# Designing a minibinder for a Bdellovibrio cysteine-rich protein

The target is a CPXCG motif-containing cysteine-rich protein from Bdellovibrio.

Target sequence: MDYKVICPHCREKFAMTLYHEDGDDQEFIYDCEVCCHPIAIQAHWDQEHRRFSLNVGRGDGYDEMPI

Starting binder: GLSRRYRYAYVRLRRGRRVVAVNAAGNRVRLPRLEGPYIVDVLVIRAERPIYVHSAREVERARRAGYDLIYREFRVSSLEEAKEAVRRVVREAQ

Modelled complex:
Amino acid sequence: MDYKVICPHCREKFAMTLYHEDGDDQEFIYDCEVCCHPIAIQAHWDQEHRRFSLNVGRGDGYDEMPI
Amino acid sequence: GLSRRYRYAYVRLRRGRRVVAVNAAGNRVRLPRLEGPYIVDVLVIRAERPIYVHSAREVERARRAGYDLIYREFRVSSLEEAKEAVRRVVREAQ
């Protein structure tokens, strides 16, 4: 199922696909394609509505390392 | 634009959580600060633009599409072990 995510830094919209089979609680860190700032996305399965509820915030509290 | 030097890694956590890192200004990845045992799925993929990968099914699709990628799974018990897992896969991808 596709979900719309709005970058909290630059307001650009992204679509992302989530799968309930991966778990009820999921967390994602993306770098925004437009502004390059980190986006933290927390997804929680809402059984009543049979869809994920998303919280979108800054990517604070994560360690960076080169790859 | 930038060529195929971009690489992406993501971390899938045992409690159903995933972390997907996107390199925006170079070759960097962000890891969660978690303690205790978890599974780390490390994907390094060379792409010209971000590729969002959340499951093994999506990794297989990227492989079929011809992306140059390495995907490994590790059991770790600390952030430092997770970092070492990422370093190992990155070295393999070089």

Every structure and effect here is a computed prediction, with no laboratory measurement behind it.

## Round 1: R17E+V29K+P32V

The starting binder has no reliable placement on the target. What happens if we reverse the charge of its loop residue Arg17, put lysine at Val29 in strand 3, and replace loop Pro32 with valine?

Prediction: Modelled affinity decreases. With the placement still uncertain, no contacts explain why, and we keep the starting design.

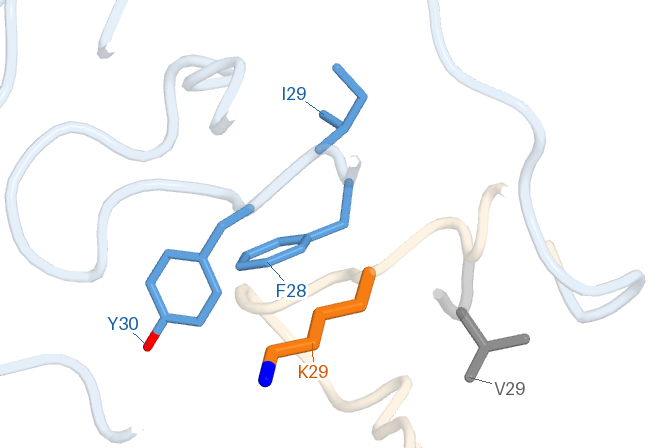
V29K (old side chain gray, new orange) with target Phe28, Ile29 and Tyr30 (blue), the old binder laid onto the new pose. Each close-up shows one of several predicted models, with close polar atoms joined by dashes; only those that persist from model to model count as bonds in the text.

## Round 2: V19T+R33P+L43I

Binder Val19 in strand 2, Arg33 in a loop and Leu43 in strand 4 have no dependable contacts yet. What do threonine, proline and isoleucine do there?

Prediction: A predicted gain, and all three carry forward. Binder Thr19 pairs its backbone with target Asp25 and Glu27 and hydrogen-bonds to the backbone of target Asp22. Binder Pro33 rests on target Tyr62, while the new isoleucine finds no lasting partner. The threonine hydroxyl may anchor the strand, though no replacement is tested alone.

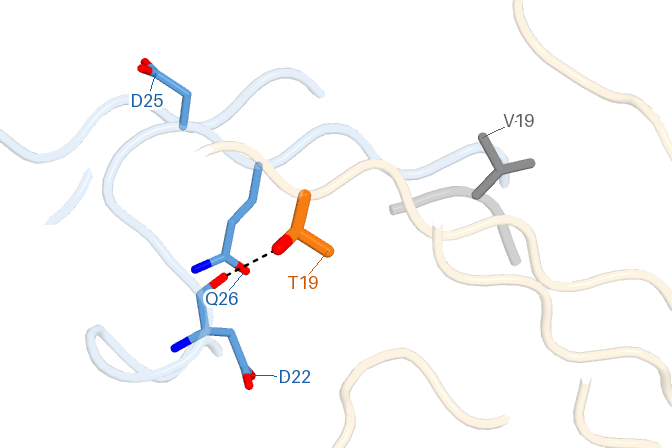
V19T with target Asp22, Asp25 and Gln26, the old binder overlaid on the new pose.

## Round 3: V29H+L31R

In strand 3, binder Val29 pairs backbones with target Met65 and lies against Met65 and Ile67; binder Leu31 pairs with target Asp63. How do histidine and arginine compare?

Prediction: A large predicted loss. The binder no longer docks convincingly, perhaps because polar side chains suit this hydrophobic patch poorly.

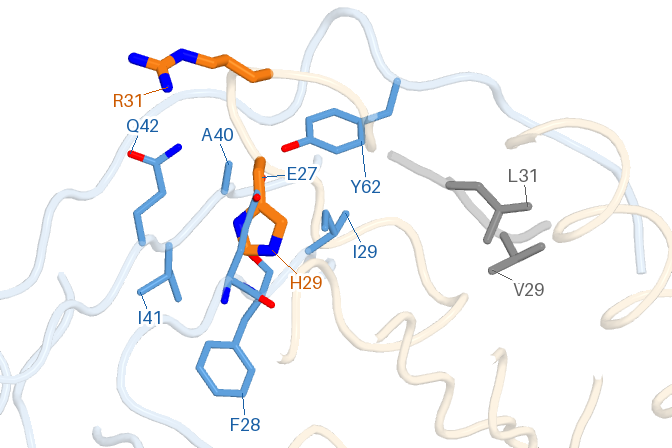
V29H+L31R laid onto the earlier pose, with target Glu27, Phe28, Ile29, Ala40, Ile41, Gln42 and Tyr62.

## Round 4: L31G+E58Q+R87I

Binder Leu31 pairs with target Asp63, Glu58 in binder helix 1 grazes target Thr17, and Arg87 in binder helix 2 leans on target Met65. What if they become glycine, glutamine and isoleucine?

Prediction: This is expected to hurt badly. No dependable pose remains. Glycine may loosen strand 3, but the other replacements could also contribute.

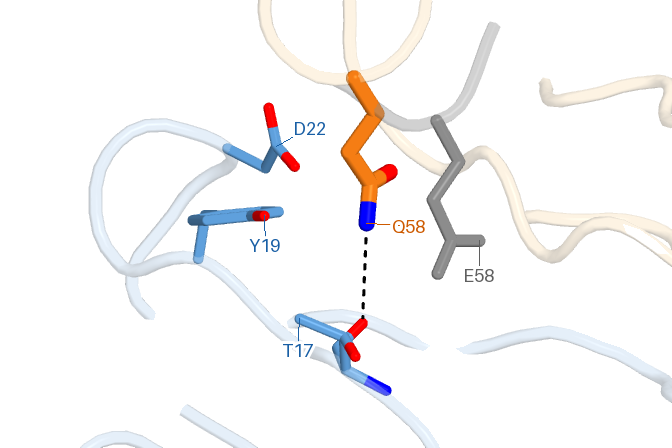
E58Q with target Thr17, Tyr19 and Asp22.

## Round 5: L31M+E58M+V86I

Now binder Leu31 and Glu58, beside target Asp63 and Thr17, become methionines, and Val86 in binder helix 2, against target Met65, becomes isoleucine. Which way does this go?

Prediction: Computed affinity is about unchanged, so the round 2 design stays. Binder Met31 keeps the backbone pairing and reaches target Met65, and binder Met58 meets target Tyr19. Binder Ile86 only brushes target Met65 and Ile67, so gains and losses may cancel.

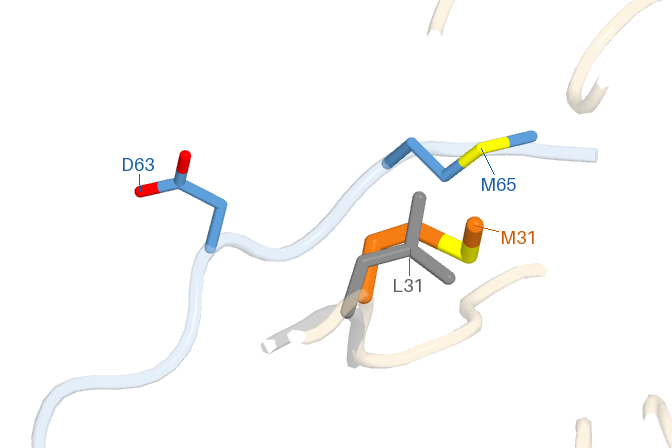
L31M with target Asp63 and Met65.

## Round 6: A21S+V22I

In strand 2, binder Ala21 pairs backbones with target Glu27 and Ile29 and touches target Phe28; binder Val22 sits on target Ile29. What do an added hydroxyl and an extra carbon change?

Prediction: The pair is expected to help, giving the best design so far. Both positions keep their partners, while binder Val20 and Pro32 gain contact with target Ile29, and binder Leu31 with target Met65. The strands may seat more snugly, although binder Arg28 loses its packing against target Glu64.

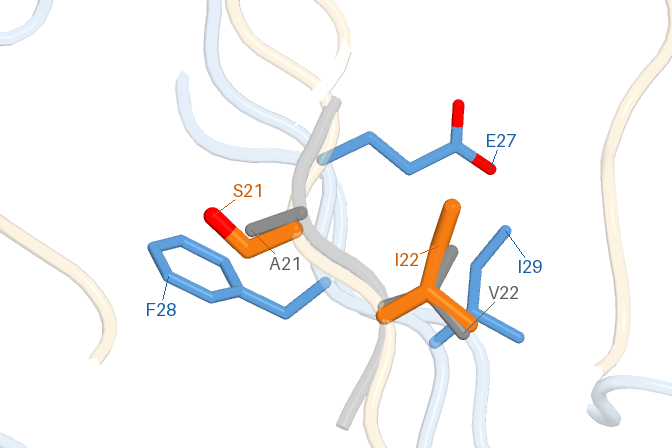
A21S+V22I with target Glu27, Phe28 and Ile29.

## Round 7: L31A

Binder Leu31 now touches target Met65 as well as pairing with target Asp63. What happens when we shorten it to alanine?

Prediction: Modelled affinity decreases sharply, and the pose becomes uncertain. Alanine has the same backbone groups, so leucine's hydrophobic bulk probably matters, which fits methionine being tolerated earlier.

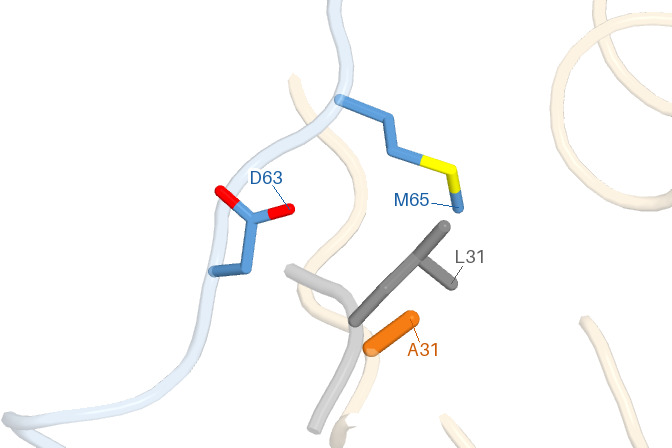
L31A with target Asp63 and Met65.

## Round 8: T19R+V20L+S21L

Binder Thr19 bonds to target Asp22, Asp25 and Glu27, and binder Val20 and Ser21 run along target Glu27 to Ile29. What if all three grow larger?

Prediction: The predicted loss is large, with no settled pose. Bulkier side chains may crowd the paired strands, though we cannot single one out.

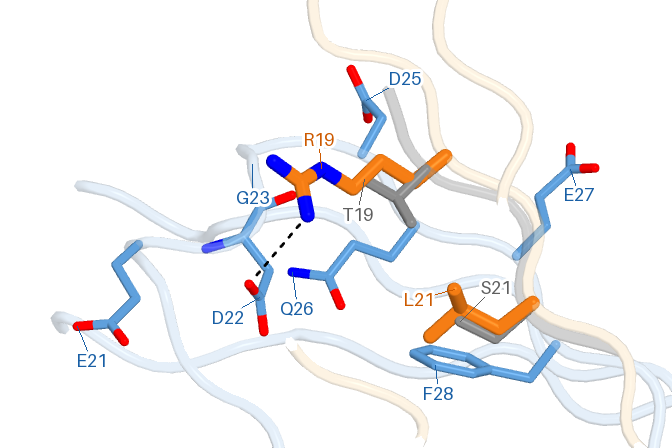
T19R+S21L with target Glu21, Asp22, Gly23, Asp25, Gln26, Glu27 and Phe28.

## Round 9: T19E+S21A+R30K

Binder Arg30, in strand 3, forms salt bridges with target Asp31 and Glu64 and lies against target Ile29 and Pro38. Suppose it becomes lysine, while the binder's strand-pairing Thr19 becomes glutamate and Ser21 returns to alanine. What follows?

Prediction: Expected affinity decreases steeply, and the docking is unreliable. Alanine was compatible with a pose before, so suspicion falls on glutamate among the target's acids, or on losing arginine's broad charged group.

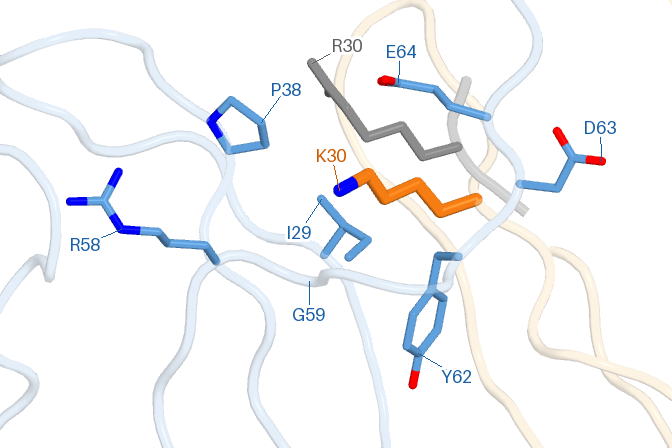
R30K with target Ile29, Pro38, Arg58, Gly59, Tyr62, Asp63 and Glu64.

## Round 10: A9W

Binder Ala9, in strand 1, only just reaches target Ile67. What does a much larger tryptophan do here?

Prediction: A large predicted gain makes this the best design so far. Binder Trp9 packs against target Ile67, probably covering hydrophobic surface that alanine left exposed. Binder Tyr52 loses its contacts with target Glu33, apparently an affordable cost.

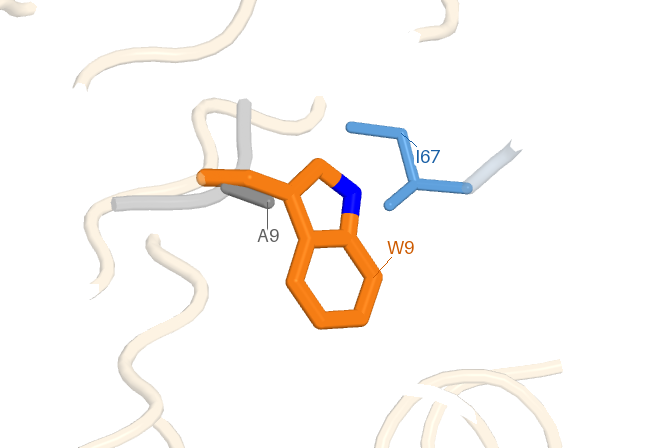
A9W with target Ile67.

## Round 11: A56L

Binder Ala56, in helix 1, lightly touches target Asp22. What comes of enlarging this alanine to leucine?

Prediction: It is expected to hurt greatly. Binder Leu56 holds no steady contact with the target. An acidic neighbor plausibly offers a greasy side chain little to cover.

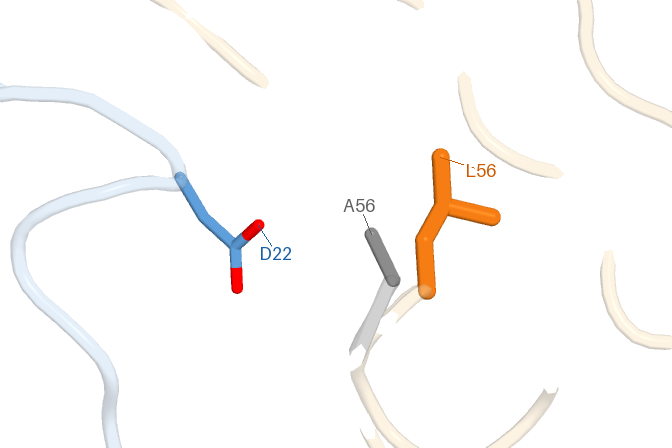
A56L with target Asp22.

## Round 12: V40A+A62L+L79Y

Binder Val40 in strand 4 and Ala62 in helix 1 have no regular target partners, while Leu79 in binder helix 2 skims target Asp63. How does resizing all three play out?

Prediction: A heavy predicted loss. These positions gain no contacts, and salt bridges vanish between binder Arg57 and target Glu21 and between binder Lys83 and target Asp63. Altered internal packing may shift the helices.

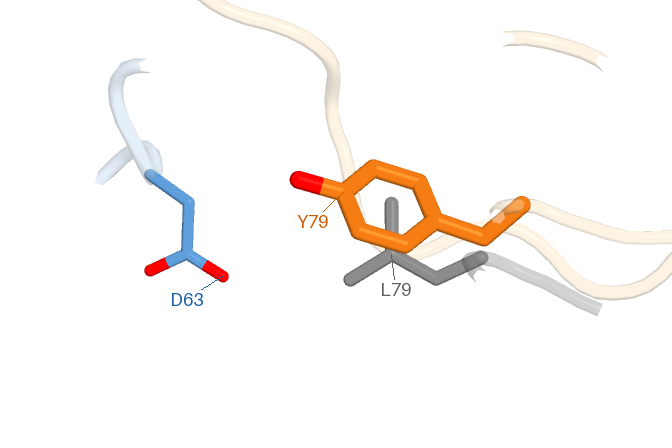
L79Y with target Asp63.

## Round 13: A25P+I70L

Binder Ala25, in a loop, rests on target Asp31; binder Ile70, in strand 5, has no persistent target contact. What do proline and leucine bring?

Prediction: Modelled affinity holds about level, and neither is kept. Binder Pro25 gives up the contact, suggesting it matters little, and binder Leu70 makes none.

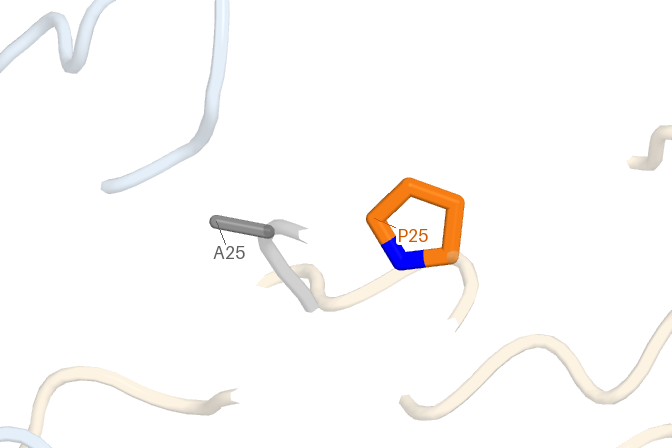
A25P, the old binder overlaid on the new pose, with no target residue near enough to draw.

## Round 14: A62L

Binder Ala62 has no steady hold on the target. What does leucine do here on its own?

Prediction: Computed affinity decreases greatly. Leucine also stays off the target, yet binder Pro32 leaves target Ile29 and binder Lys83 loses its bridge to target Asp63. The effect seems indirect, and could account for much of round 12.

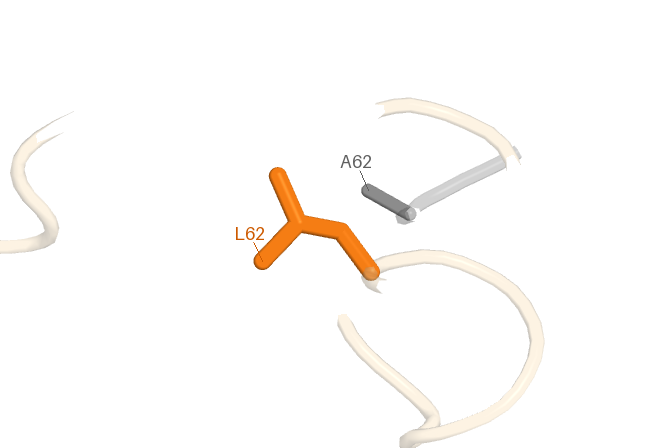
A62L, with no target residue near enough to draw.

## Round 15: T19Q

Binder Thr19 bonds to the backbones of target Asp22, Asp25 and Glu27. How does glutamine, also neutral and polar but longer, fare?

Prediction: A severe predicted loss, leaving no trustworthy pose. Designs with valine, arginine or glutamate here also lacked one, suggesting the site needs threonine's short-reaching hydroxyl.

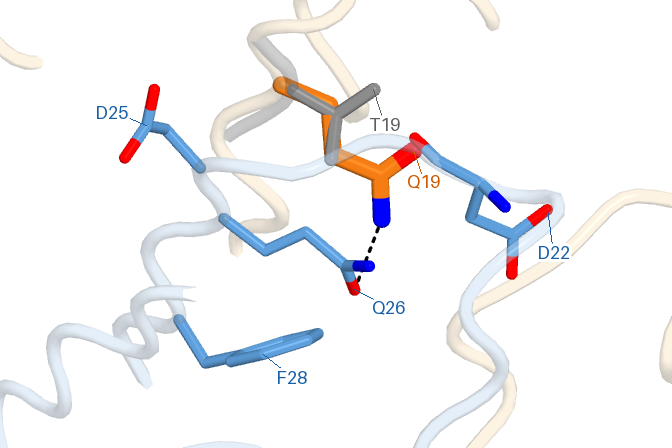
T19Q with target Asp22, Asp25, Gln26 and Phe28.

## Round 16: R61Q

Binder Arg61, in helix 1, makes glancing contact with target Tyr19. What if it becomes glutamine?

Prediction: Expected affinity decreases markedly. Binder Gln61 grazes the same tyrosine, so the contacts do not explain it. Losing positive charge near an acidic target is one possibility.

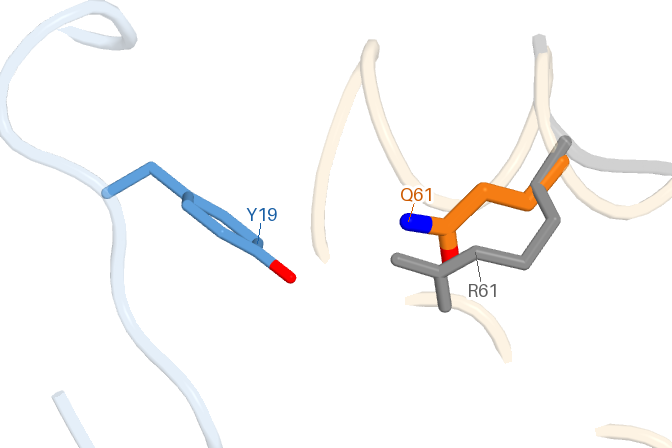
R61Q with target Tyr19.

## Round 17: V29T

Binder Val29 pairs with target Met65 and nestles against Met65 and Ile67. What happens when a hydroxyl replaces one of its methyl groups?

Prediction: The replacement is expected to hurt a great deal. Binder Thr29 keeps those contacts, though binder Val20 slips off target Ile29. Burying a polar group among hydrophobic side chains is the likely cost, consistent with round 3.

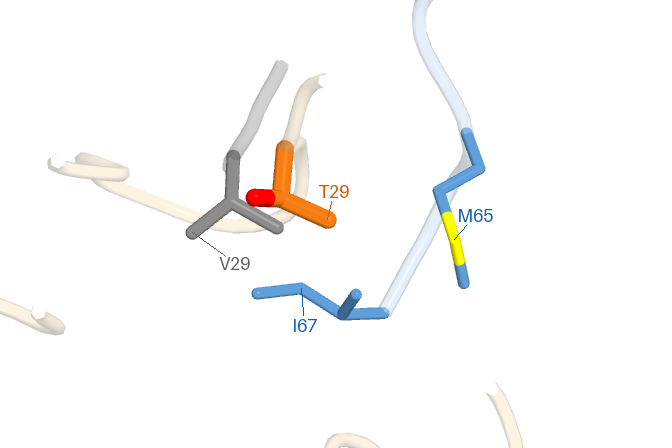
V29T with target Met65 and Ile67.

## Round 18: L69F+I70L+L79Y

Binder Leu69 and Ile70, in strand 5, lack stable target contacts, and binder Leu79 brushes target Asp63. What do phenylalanine, leucine and tyrosine do?

Prediction: A predicted loss. None holds onto the target, and the bridge from binder Lys83 to target Asp63 disappears. I70L was tolerated in round 13, so the aromatic replacements are the likelier cause.

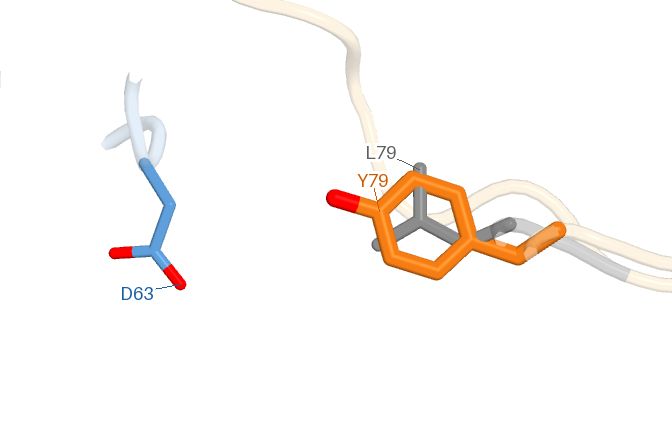
L79Y with target Asp63.

## What this target wants from a binder

The best design overall comes from round 10 and carries A9W+T19's founding replacement V19T, along with A21S+V22I+R33P+L43I. Its predicted affinity is far higher than the start's, and its interface is confidently modelled.

Final binder: GLSRRYRYWYVRLRRGRRTVSINAAGNRVRLPPLEGPYIVDVIVIRAERPIYVHSAREVERARRAGYDLIYREFRVSSLEEAKEAVRRVVREAQ

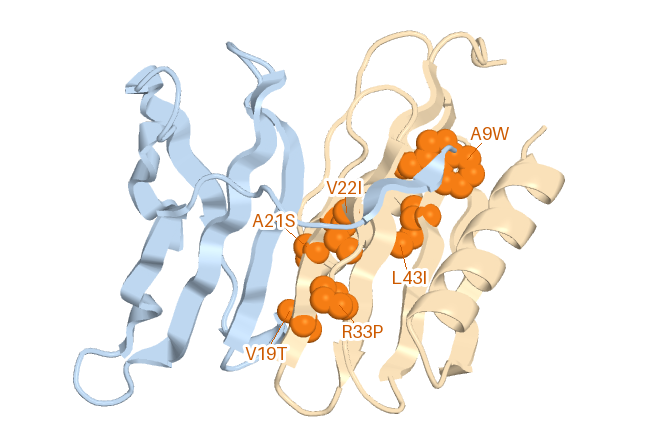
The final complex, target pale blue and binder pale orange, with side chains that differ from the start as orange spheres.

The predictions favor two stretches of backbone pairing: binder strand 2 along target Asp25 to Ile29, and binder strand 3 along target Asp63 to Met65. On the first, they favor threonine at binder position 19, followed by valine, serine and isoleucine. Around target Met65 and Ile67, they favor hydrophobic cover from binder Trp9, Val29 and Leu31, with binder Val86 and Val90 alongside.

The favored design also answers the target's acids with positive side chains: binder Arg17 meets target Asp24, binder Arg28 and Arg30 meet target Glu64, binder Arg57 meets target Glu21, and binder Lys83 meets target Asp63.

In the binder, the predictions argue against longer side chains at 19, polarity at 29, small residues at 31, leucine at 56 or 62, and trading Arg61 for glutamine. Even positions with little or no target contact can strongly change predicted affinity.